# Designing an antibody against a Cloacibacillus phage tail protein

The surface this antibody covers on its target, a phage tail protein from Cloacibacillus, is mostly loops, with a little helix and strand. It mixes aliphatic and aromatic side chains with glycines, small polar residues and a few charges.

Target sequence: MSYGTLRLPGGGQQVVSGEIGEYVYLAHDTVPVHCLACNGAAVSRLVYAKLFAKIGTRYGTGDGATTFNLPDARGVVSRGVDNGRGLDPDRVLGSYQEDAIRNITGKIEFRPSDSEIDCIFGEASDVFLGNKGTGVGQAGSGYKVVGLSKMTDKVTFDASRVVPIAEENRMKNLAVFVCIVYE

The binder is an antibody Fv with a heavy chain (HC) and a light chain (LC), each numbered sequentially.

Starting sequences: VH: EVQLVESGGGVVQPGRSLRLSCAASGFTFSRNEMHWVRQAPGKGLEWVAVINYDGSPKYYADSVKGRFTISRDNSKSTLYLQMNNLRAEDTAVYYCARFGADKRGGSGDPIPLEFYWGQGTLVTVSS VL: QSVLTQPPSVSAAPGQKVTISCSGSSSLSEYFSASWYQQLPGTAPKLLIYDNTKRPSGIPDRFSGSKSGTSATLGITGLQTGDEADYYCGTIDISKRAYVFGGGTKLTVL

Predicted complex (target, then binder):
């Protein structure tokens, strides 16, 4: 079944599909009537000519002659094309975009003294893991400070200590079954 | 090795019906769109109909729309053309054909260029 | 209002080159993709060229195809008497959701 029917004057009905080229997001896994699953498949230009007239080869040329590719919406989210708003400049309709994060920068500075102390960290917490070293420092006045090498002398950064991690950045999401209307 | 063999042609009177069959072998019939093409004696080729690999959608030339029905039985690797209300101008050799077919479902296999025609079956509509 | 127009006949001597035109109507889209078919007398048609320029396996390179806009051309060099046949162009007419053939061109080798 398509998306609905319209009651016509005189008591008739017309089956109303969605707009050709419209995405349909489903909570079930049955492909609706007049739809195709958005799995990147190469499909016939003749059989699906109305869809082809709307999307052309935007998502792939198929065999170059008799087929064209559907969008592949599996595992990705939709984002409105920018159209000059500036949140996603020059974004081309139908283009794919990998995940990313904003740059994170920072620095750690310590003030060396002329008195012999090389240890900078007493404790590390949260995302930072402190480790104790066994090194021996030498101060600029030429004598050694013994025993302080048991203090934390390096720090590791590990986001998994405070946030969930995965192989890619992602928001909380629900998987939907994505189809496209062809008629 | 690919074979398309049409059958069911013959001589019929106007207004009558015929059903053509096309037995397919040597390729994966259920993954290919199929066509009927006809050629009137001494004339050129005329496309008649197409059916998708799974039976839908179907499209017809305007000259046969409403009178002819294309269908398929993938379990028998057979294509059909039901021709109703036949007219004299339907007289032709009818070819079963496979055009550059599409593989639905995102298969990684190359789409083969296997453009095959059957030998044709003659349909003559005359009184 | 033929969608594809071919000359009804062409002729040339053995060994010569011939071209066969296929003029598409303005209703065809930018995705125009022509195929060419050879029909020897008394036989079913055979694909010579697809996607304007590509040859299937087993078709000699003396058969060539080209495209300009919605028009296509079949070229045959080194003509042989066995090339005497009818030649058809064909394409998908997306706007009509139909496949269409040209009227055919009879090649005579004299």
């Amino acid at each position: 079944m398509s998306y609905g029917t319209l009651r016509l004057p005189g008591g008739g009905q017309q089956v109303v599909s969605g707009e050709i080229g419209e995405y349909v997001y489903l909570a079930h896994d049955t492909v609706p009537v007049h739809c195709l699953a958005c799995n990147g498949a190469a499909v016939s230009r003749l059989v699906y000519a109305k869809l082809f007239a709307k999307i052309g080869t935007r998502y792939g040329t198929g065999d170059g002659a008799t087929t064209f590719n559907l969008p592949d919406a599996r595992g990705v989210v939709s984002r409105g094309v920018d159209n000059g708003r500036g949140l996603d400049p020059d974004r081309v309709l139908g283009s794919y975009q990998e995940d990313a994060i904003r740059n994170i920068t920072g620095k750690i500075e310590f003030r060396p003294s002329d008195s012999e102390i090389d240890c900078i960290f007493g404790e590390a917490s949260d995302v930072f893991l402190g480790n104790k070293g066994t090194g021996v420092g030498q101060a600029g006045s030429g004598y050694k400070v013994v025993g302080l090498s048991k203090m934390t002398d390096k720090v590791t950064f590990d986001a998994s200590r405070v946030v969930p991690i995965a192989e890619e950045n992602r928001m909380k999401n629900l998987a939907v079954f994505v189809c496209i209307v062809y008629e | 090795e690919v074979q398309l063999v049409e059958s069911g042609g013959g001589v019929v009177q106007p207004g009558r019906s015929l059903r053509l069959s096309c037995a397919a072998s040597g390729f994966t019939f259920s993954r290919n769109e199929m066509h009927w093409v006809r050629q009137a004696p001494g004339k050129g080729l005329e496309w008649v109909a197409v059916i998708n690999y799974d039976g839908s959608p179907k499209y017809y030339a305007d000259s046969v729309k409403g009178r002819f029905t294309i269908s398929r039985d993938n379990s028998k690797s057979t294509l059909y053309l039901q021709m109703n209300n036949l007219r004299a101008e339907d007289t032709a050799v009818y070819y079963c054909a496979r055009f550059g077919a599409d593989k639905r479902g995102g298969s990684g296999d190359p789409i083969p260029l296997e453009f095959y025609w059957g030998q044709g079956t003659l349909v003559t509509v005359s009184s | 209002q033929s969608v594809l127009t071919q000359p009804p006949s062409v002729s040339a001597a053995p060994g010569q080159k011939v071209t066969i035109s296929c003029s598409g109507s303005s209703s065809l889209s930018e995705y125009f993709s022509a195929s060419w078919y050879q029909q020897l007398p008394g036989t079913a048609p055979k694909l010579l060229i697809y996607d304007n320029t590509k040859r299937p396996s087993g078709i000699p390179d003396r058969f060539s195809g080209s495209k300009s806009g919605t028009s296509a051309t079949l070229g045959i060099t080194g003509l042989q008497t066995g090339d005497e046949a009818d030649y058809y162009c064909g394409t998908i007419d997306i706007s009509k959701r139909a496949y269409v053939f040209g009227g055919g061109t009879k090649l005579t080798v004299l």

Everything said here about binding, structures and outcomes alike, comes from computation rather than measurement. Each variant is made from, and compared with, the best design so far, called the parent sequence.

Variant 1. HC V50L and Y59M alter CDR-H2 in a starting design with no reliable pose from which to read contacts. The variant underperforms in silico and is dropped. Its placement is equally unresolved, so contacts cannot explain the result.

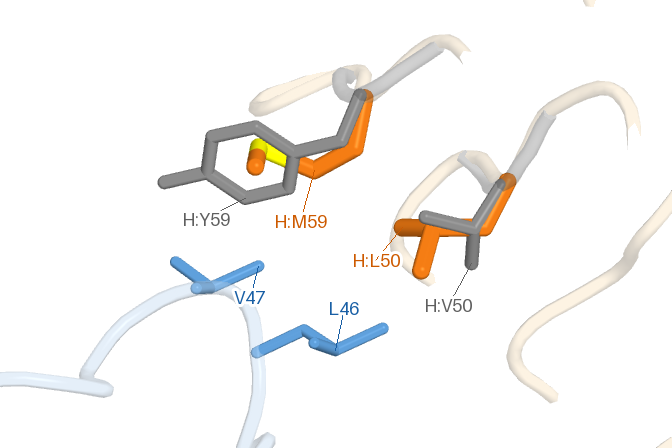
HC V50L and Y59M near target Leu46 and Val47, with the old binder laid onto the new pose (old side chains gray, new ones orange, target residues blue). Throughout, dashed lines are the polar contacts of just the one model drawn; some don't hold up in repeat predictions, and the text doesn't count them.

Variant 2. HC A101S and D102E change neighbors in CDR-H3, again with no known prior contacts. The pair is predicted to stabilize the complex and enters the parent sequence. A defined pose emerges, in which HC Ser101 rests against target Asp63 and hydrogen-bonds to it, while HC Glu102 has no consistent partner. A hydroxyl suits a carboxylate, making serine a plausible contributor, but neither change is tested alone.

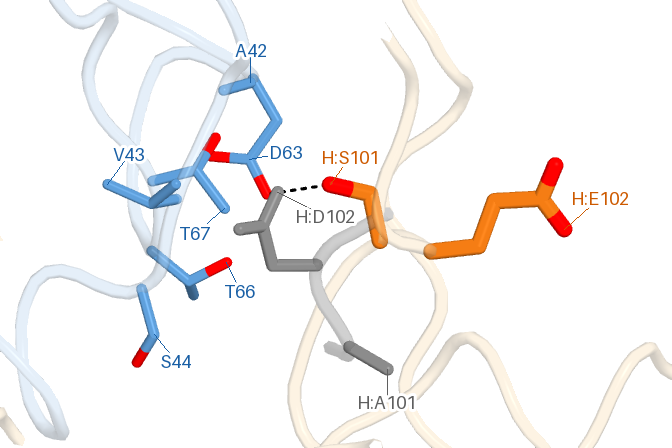
HC A101S and D102E with target Ala42, Val43, Ser44, Asp63, Thr66 and Thr67.

Variant 3. LC I92L moves a branch point in a CDR-L3 side chain that lies against target Leu46 and Thr66. It underperforms severely in silico, so isoleucine stays. The antibody can no longer be placed reliably. Since both residues are similarly hydrophobic, shape probably matters here.

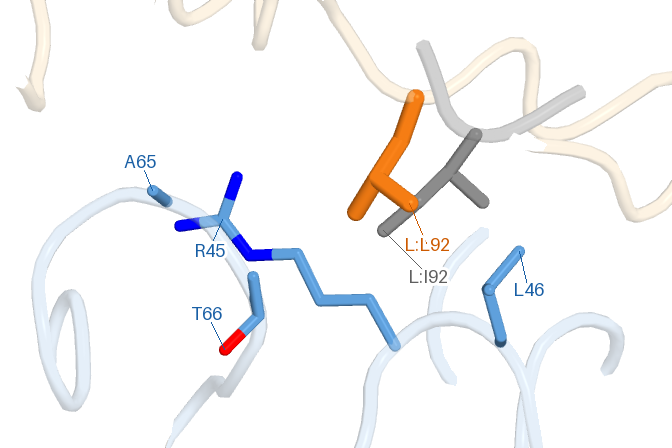
LC I92L with target Arg45, Leu46, Ala65 and Thr66.

Variant 4. In CDR-H3, HC S101A removes the hydroxyl that bonds to target Asp63, and HC F115E replaces a ring grazing target Thr66 with an acid. The changes are predicted to destabilize the complex greatly and are discarded. No dependable pose remains. The lost hydrogen bond, the added charge or both could be responsible.

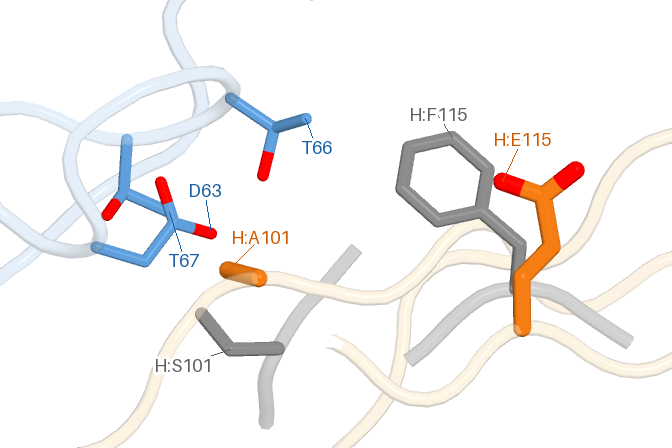
HC S101A and F115E, laid onto the parent's pose, with target Asp63, Thr66 and Thr67.

Variant 5. HC E33V replaces a CDR-H1 glutamate that hydrogen-bonds to target Ser44, while HC F99Q replaces a CDR-H3 ring that brushes target Thr66. This variant underperforms by a wide margin in silico, leaving the parent sequence in place. Its pose is uncertain. Valine cannot accept a hydrogen bond through its side chain, which may matter, though losing the ring could also disturb the loop.

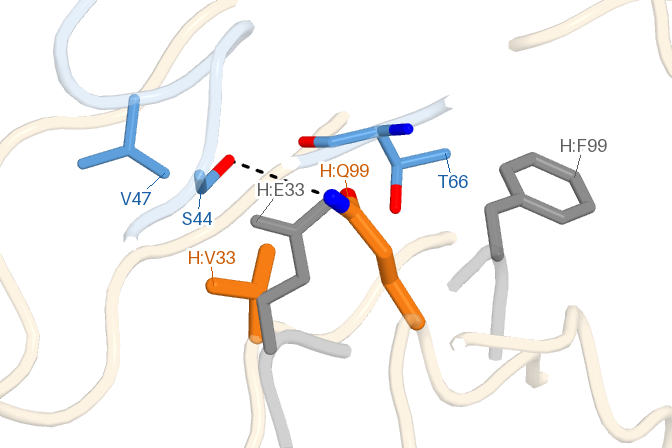
HC E33V and F99Q with target Ser44, Val47 and Thr66.

Variant 6. HC R104E reverses a CDR-H3 charge in light contact with target Ala41 and Ala42, and HC F115Q replaces the ring near target Thr66. The variant outperforms in silico and becomes the parent sequence. HC Glu104 only skims target Ala41, and HC Gln115 makes no lasting contact. Elsewhere, the backbones of HC Ser101, Lys103 and Gly106 gain hydrogen bonds to target Thr67, Ala42 and Asn39, respectively. Side-chain bonds from HC Tyr59 to target Val47 and HC Ser101 to target Asp63 disappear, as does LC Tyr31's contact with target Thr57. The benefit may come from the loop settling differently, through either change or both.

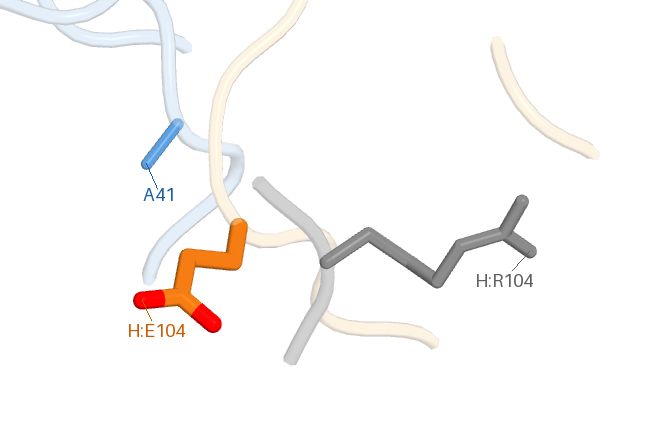
HC R104E beside target Ala41.

Variant 7. HC E102I changes a residue that lightly contacts target Ala42, Ser44 and Thr67, and LC S33W enlarges a CDR-L1 residue at the edge of target Arg45, Gly64 and Ala65. The pair is predicted to destabilize the complex and is not kept. LC Trp33 meets target Phe52 and HC Trp47 meets target Leu46, while HC Ile102 remains peripheral. However, HC Ser101 loses its backbone bonds to target Asp63 and Thr67, and LC Tyr31 leaves target Gly56. The new packing apparently fails to repay those losses.

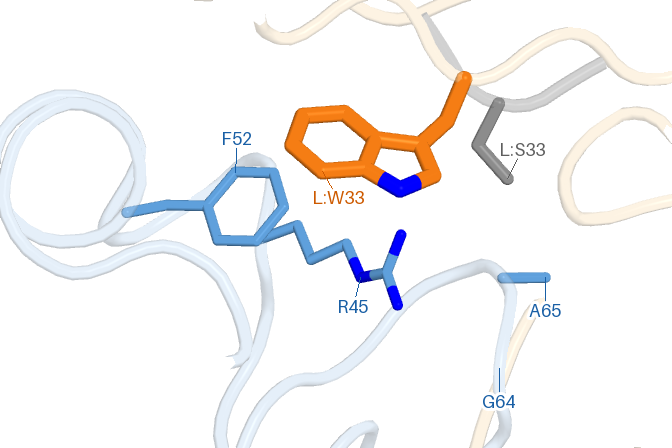
LC S33W with target Arg45, Phe52, Gly64 and Ala65.

Variant 8. HC F99M replaces the ring beside target Thr66, and HC G108L adds a side chain where CDR-H3 skims target Gly40, Tyr59, Gly60, Thr61 and Asn69. Predicted stability is essentially unchanged, and the parent sequence stands. HC Met99 still grazes target Thr66, while HC Leu108 settles against target Gly40 and Asn69. These offer little hydrophobic surface, which may limit the value of a leucine.

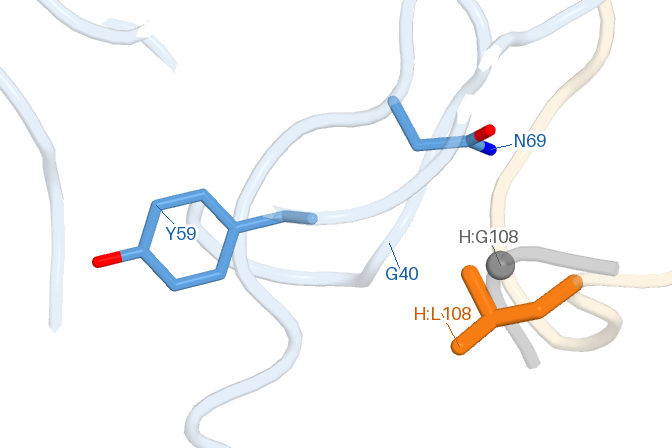
HC G108L with target Gly40, Tyr59 and Asn69.

Variant 9. HC S101A alters the serine that sits against target Asp63 and bonds through its backbone to target Asp63 and Thr67. HC K103P alters the lysine paired backbone to backbone with target Ala42. Together they underperform in silico and are set aside. Both positions retain only glancing contacts, and HC Gly106 loses its bond to target Asn39. Proline restricts the backbone and lacks an amide hydrogen, so it may disrupt this network, although the alanine may contribute too.

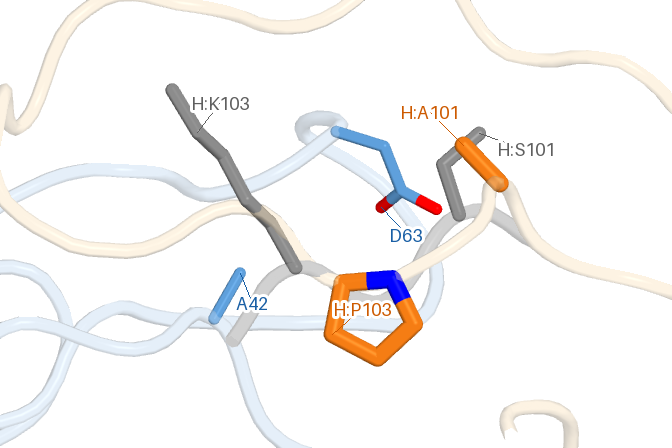
HC S101A and K103P with target Ala42 and Asp63.

Variant 10. HC S101Y puts a large ring at the serine bonded to target Asp63 and Thr67, while LC I94F enlarges a CDR-L3 residue resting on target Ala49 and Phe52. The prediction is a strongly destabilized complex, so neither is retained. No clear pose survives. Crowding at either site is a reasonable guess.

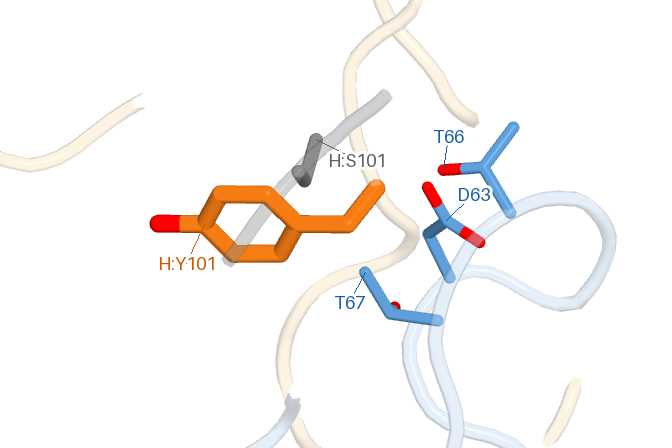
HC S101Y, laid onto the parent's pose, with target Asp63, Thr66 and Thr67.

Variant 11. HC I111T changes a CDR-H3 residue that covers target Gly62 and Asp63 and shares a backbone hydrogen bond with that glycine. Threonine underperforms in silico, and isoleucine remains. HC Thr111 has no persistent target contact, and HC Ser101 loses its bond to target Thr67. The larger, nonpolar side chain probably helps hold the loop where its backbone can bond.

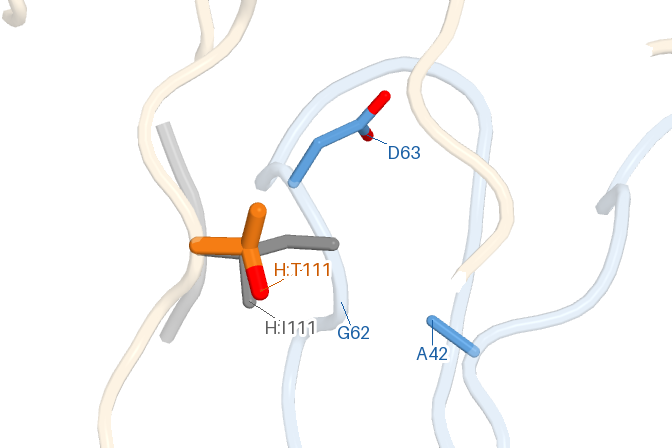
HC I111T with target Ala42, Gly62 and Asp63.

Variant 12. HC P57L replaces a CDR-H2 proline lying against target Val47. The change is predicted to stabilize the complex and joins the parent sequence. HC Leu57 keeps that contact and also reaches target Tyr48 and Tyr182. Meanwhile, LC Arg97 shifts its packing from target Lys50 to Leu46, and HC Asn52 loses a hydrogen bond to target Tyr48. Leucine's longer reach across this hydrophobic, aromatic patch likely explains the gain.

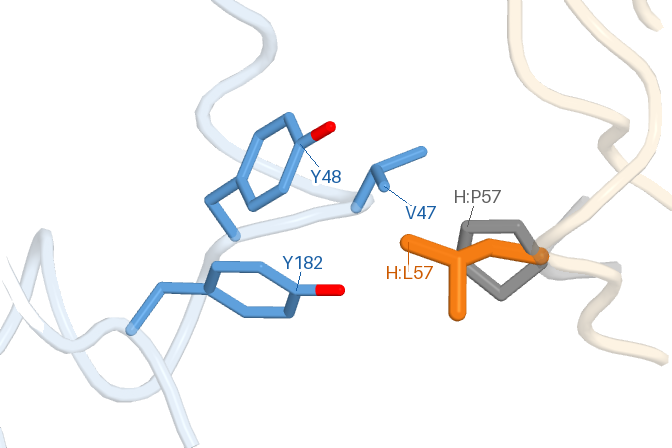
HC P57L with target Val47, Tyr48 and Tyr182.

Variant 13. HC E33F puts a ring in place of the glutamate bonded to target Ser44, and HC F99N removes the ring bordering target Thr66. In silico, the variant underperforms heavily and is rejected. It has no trustworthy pose. As in variant 5, losing the glutamate coincides with a polar residue at HC position 99, so their effects cannot be separated.

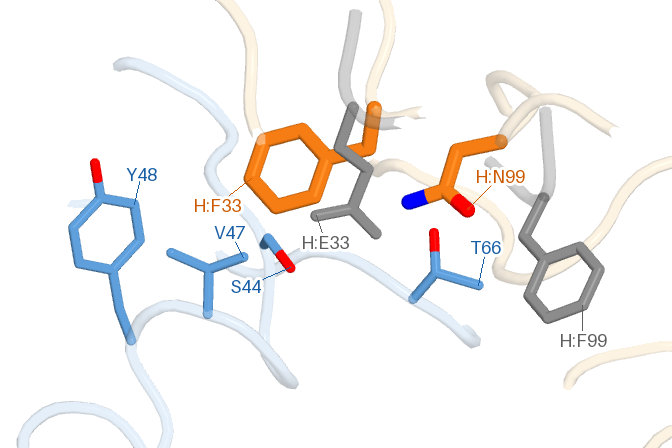
HC E33F and F99N, laid onto the parent's pose, with target Ser44, Val47, Tyr48 and Thr66.

Variant 14. HC F99P replaces the same ring near target Thr66, and LC S33G removes a hydroxyl that now bonds to the backbone of target Gly64. The pair is predicted to destabilize the complex sharply, and the parent sequence is kept. The new contacts cannot be read reliably. Proline may distort CDR-H3, while glycine gives up a hydrogen bond and may loosen CDR-L1.

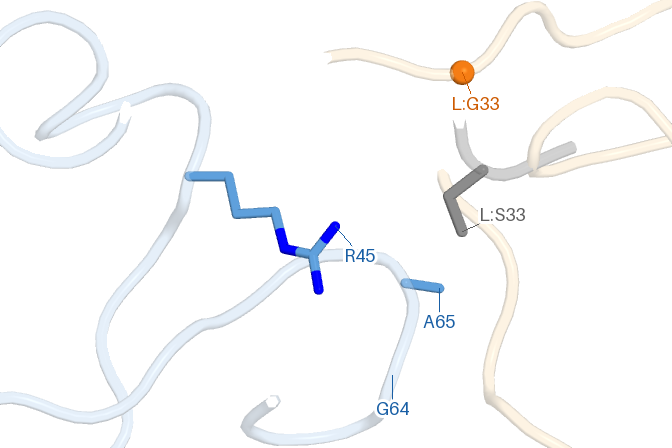
LC S33G with target Arg45, Gly64 and Ala65.

The best design overall is variant 12, carrying HC P57L, A101S, D102E, R104E and F115Q with an unchanged LC. It far outperforms the start in silico, though its predicted interface is only moderately confident.

Final sequences: VH: EVQLVESGGGVVQPGRSLRLSCAASGFTFSRNEMHWVRQAPGKGLEWVAVINYDGSLKYYADSVKGRFTISRDNSKSTLYLQMNNLRAEDTAVYYCARFGSEKEGGSGDPIPLEQYWGQGTLVTVSS VL: QSVLTQPPSVSAAPGQKVTISCSGSSSLSEYFSASWYQQLPGTAPKLLIYDNTKRPSGIPDRFSGSKSGTSATLGITGLQTGDEADYYCGTIDISKRAYVFGGGTKLTVL

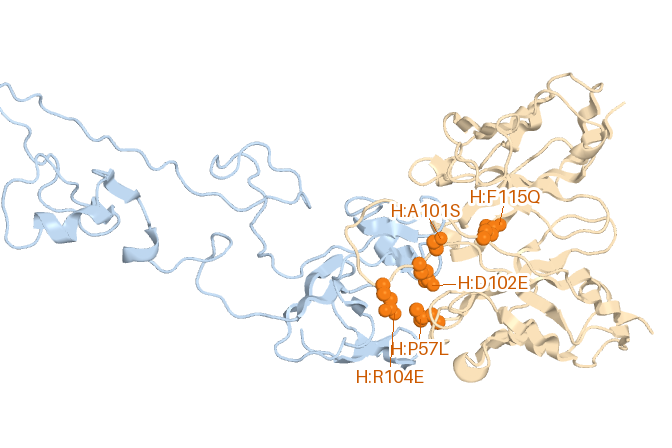
The final complex, with the target pale blue, the binder pale orange and side chains that differ from the start as orange spheres.

On this target, the predictions favor hydrophobic cover around Leu46, Val47, Tyr48 and Phe52. HC Trp47, Val50, Leu57 and Tyr59 help supply it, along with LC Tyr31, Ile92 and Ile94. Single changes support leucine over proline at HC 57 and isoleucine over leucine at LC 92.

They also favor a CDR-H3 whose backbone bonds to target Asn39, Ala42, Gly62, Asp63 and Thr67, with isoleucine rather than threonine at HC 111. Paired changes suggest, less firmly, keeping a small serine at HC 101, a hydrogen-bonding glutamate at HC 33 for target Ser44, and serine at LC 33 for target Gly64. With the same caution, the predictions disfavor proline at HC 99 or 103, polar amides at HC 99, and added bulk that costs the loop its backbone hydrogen bonds.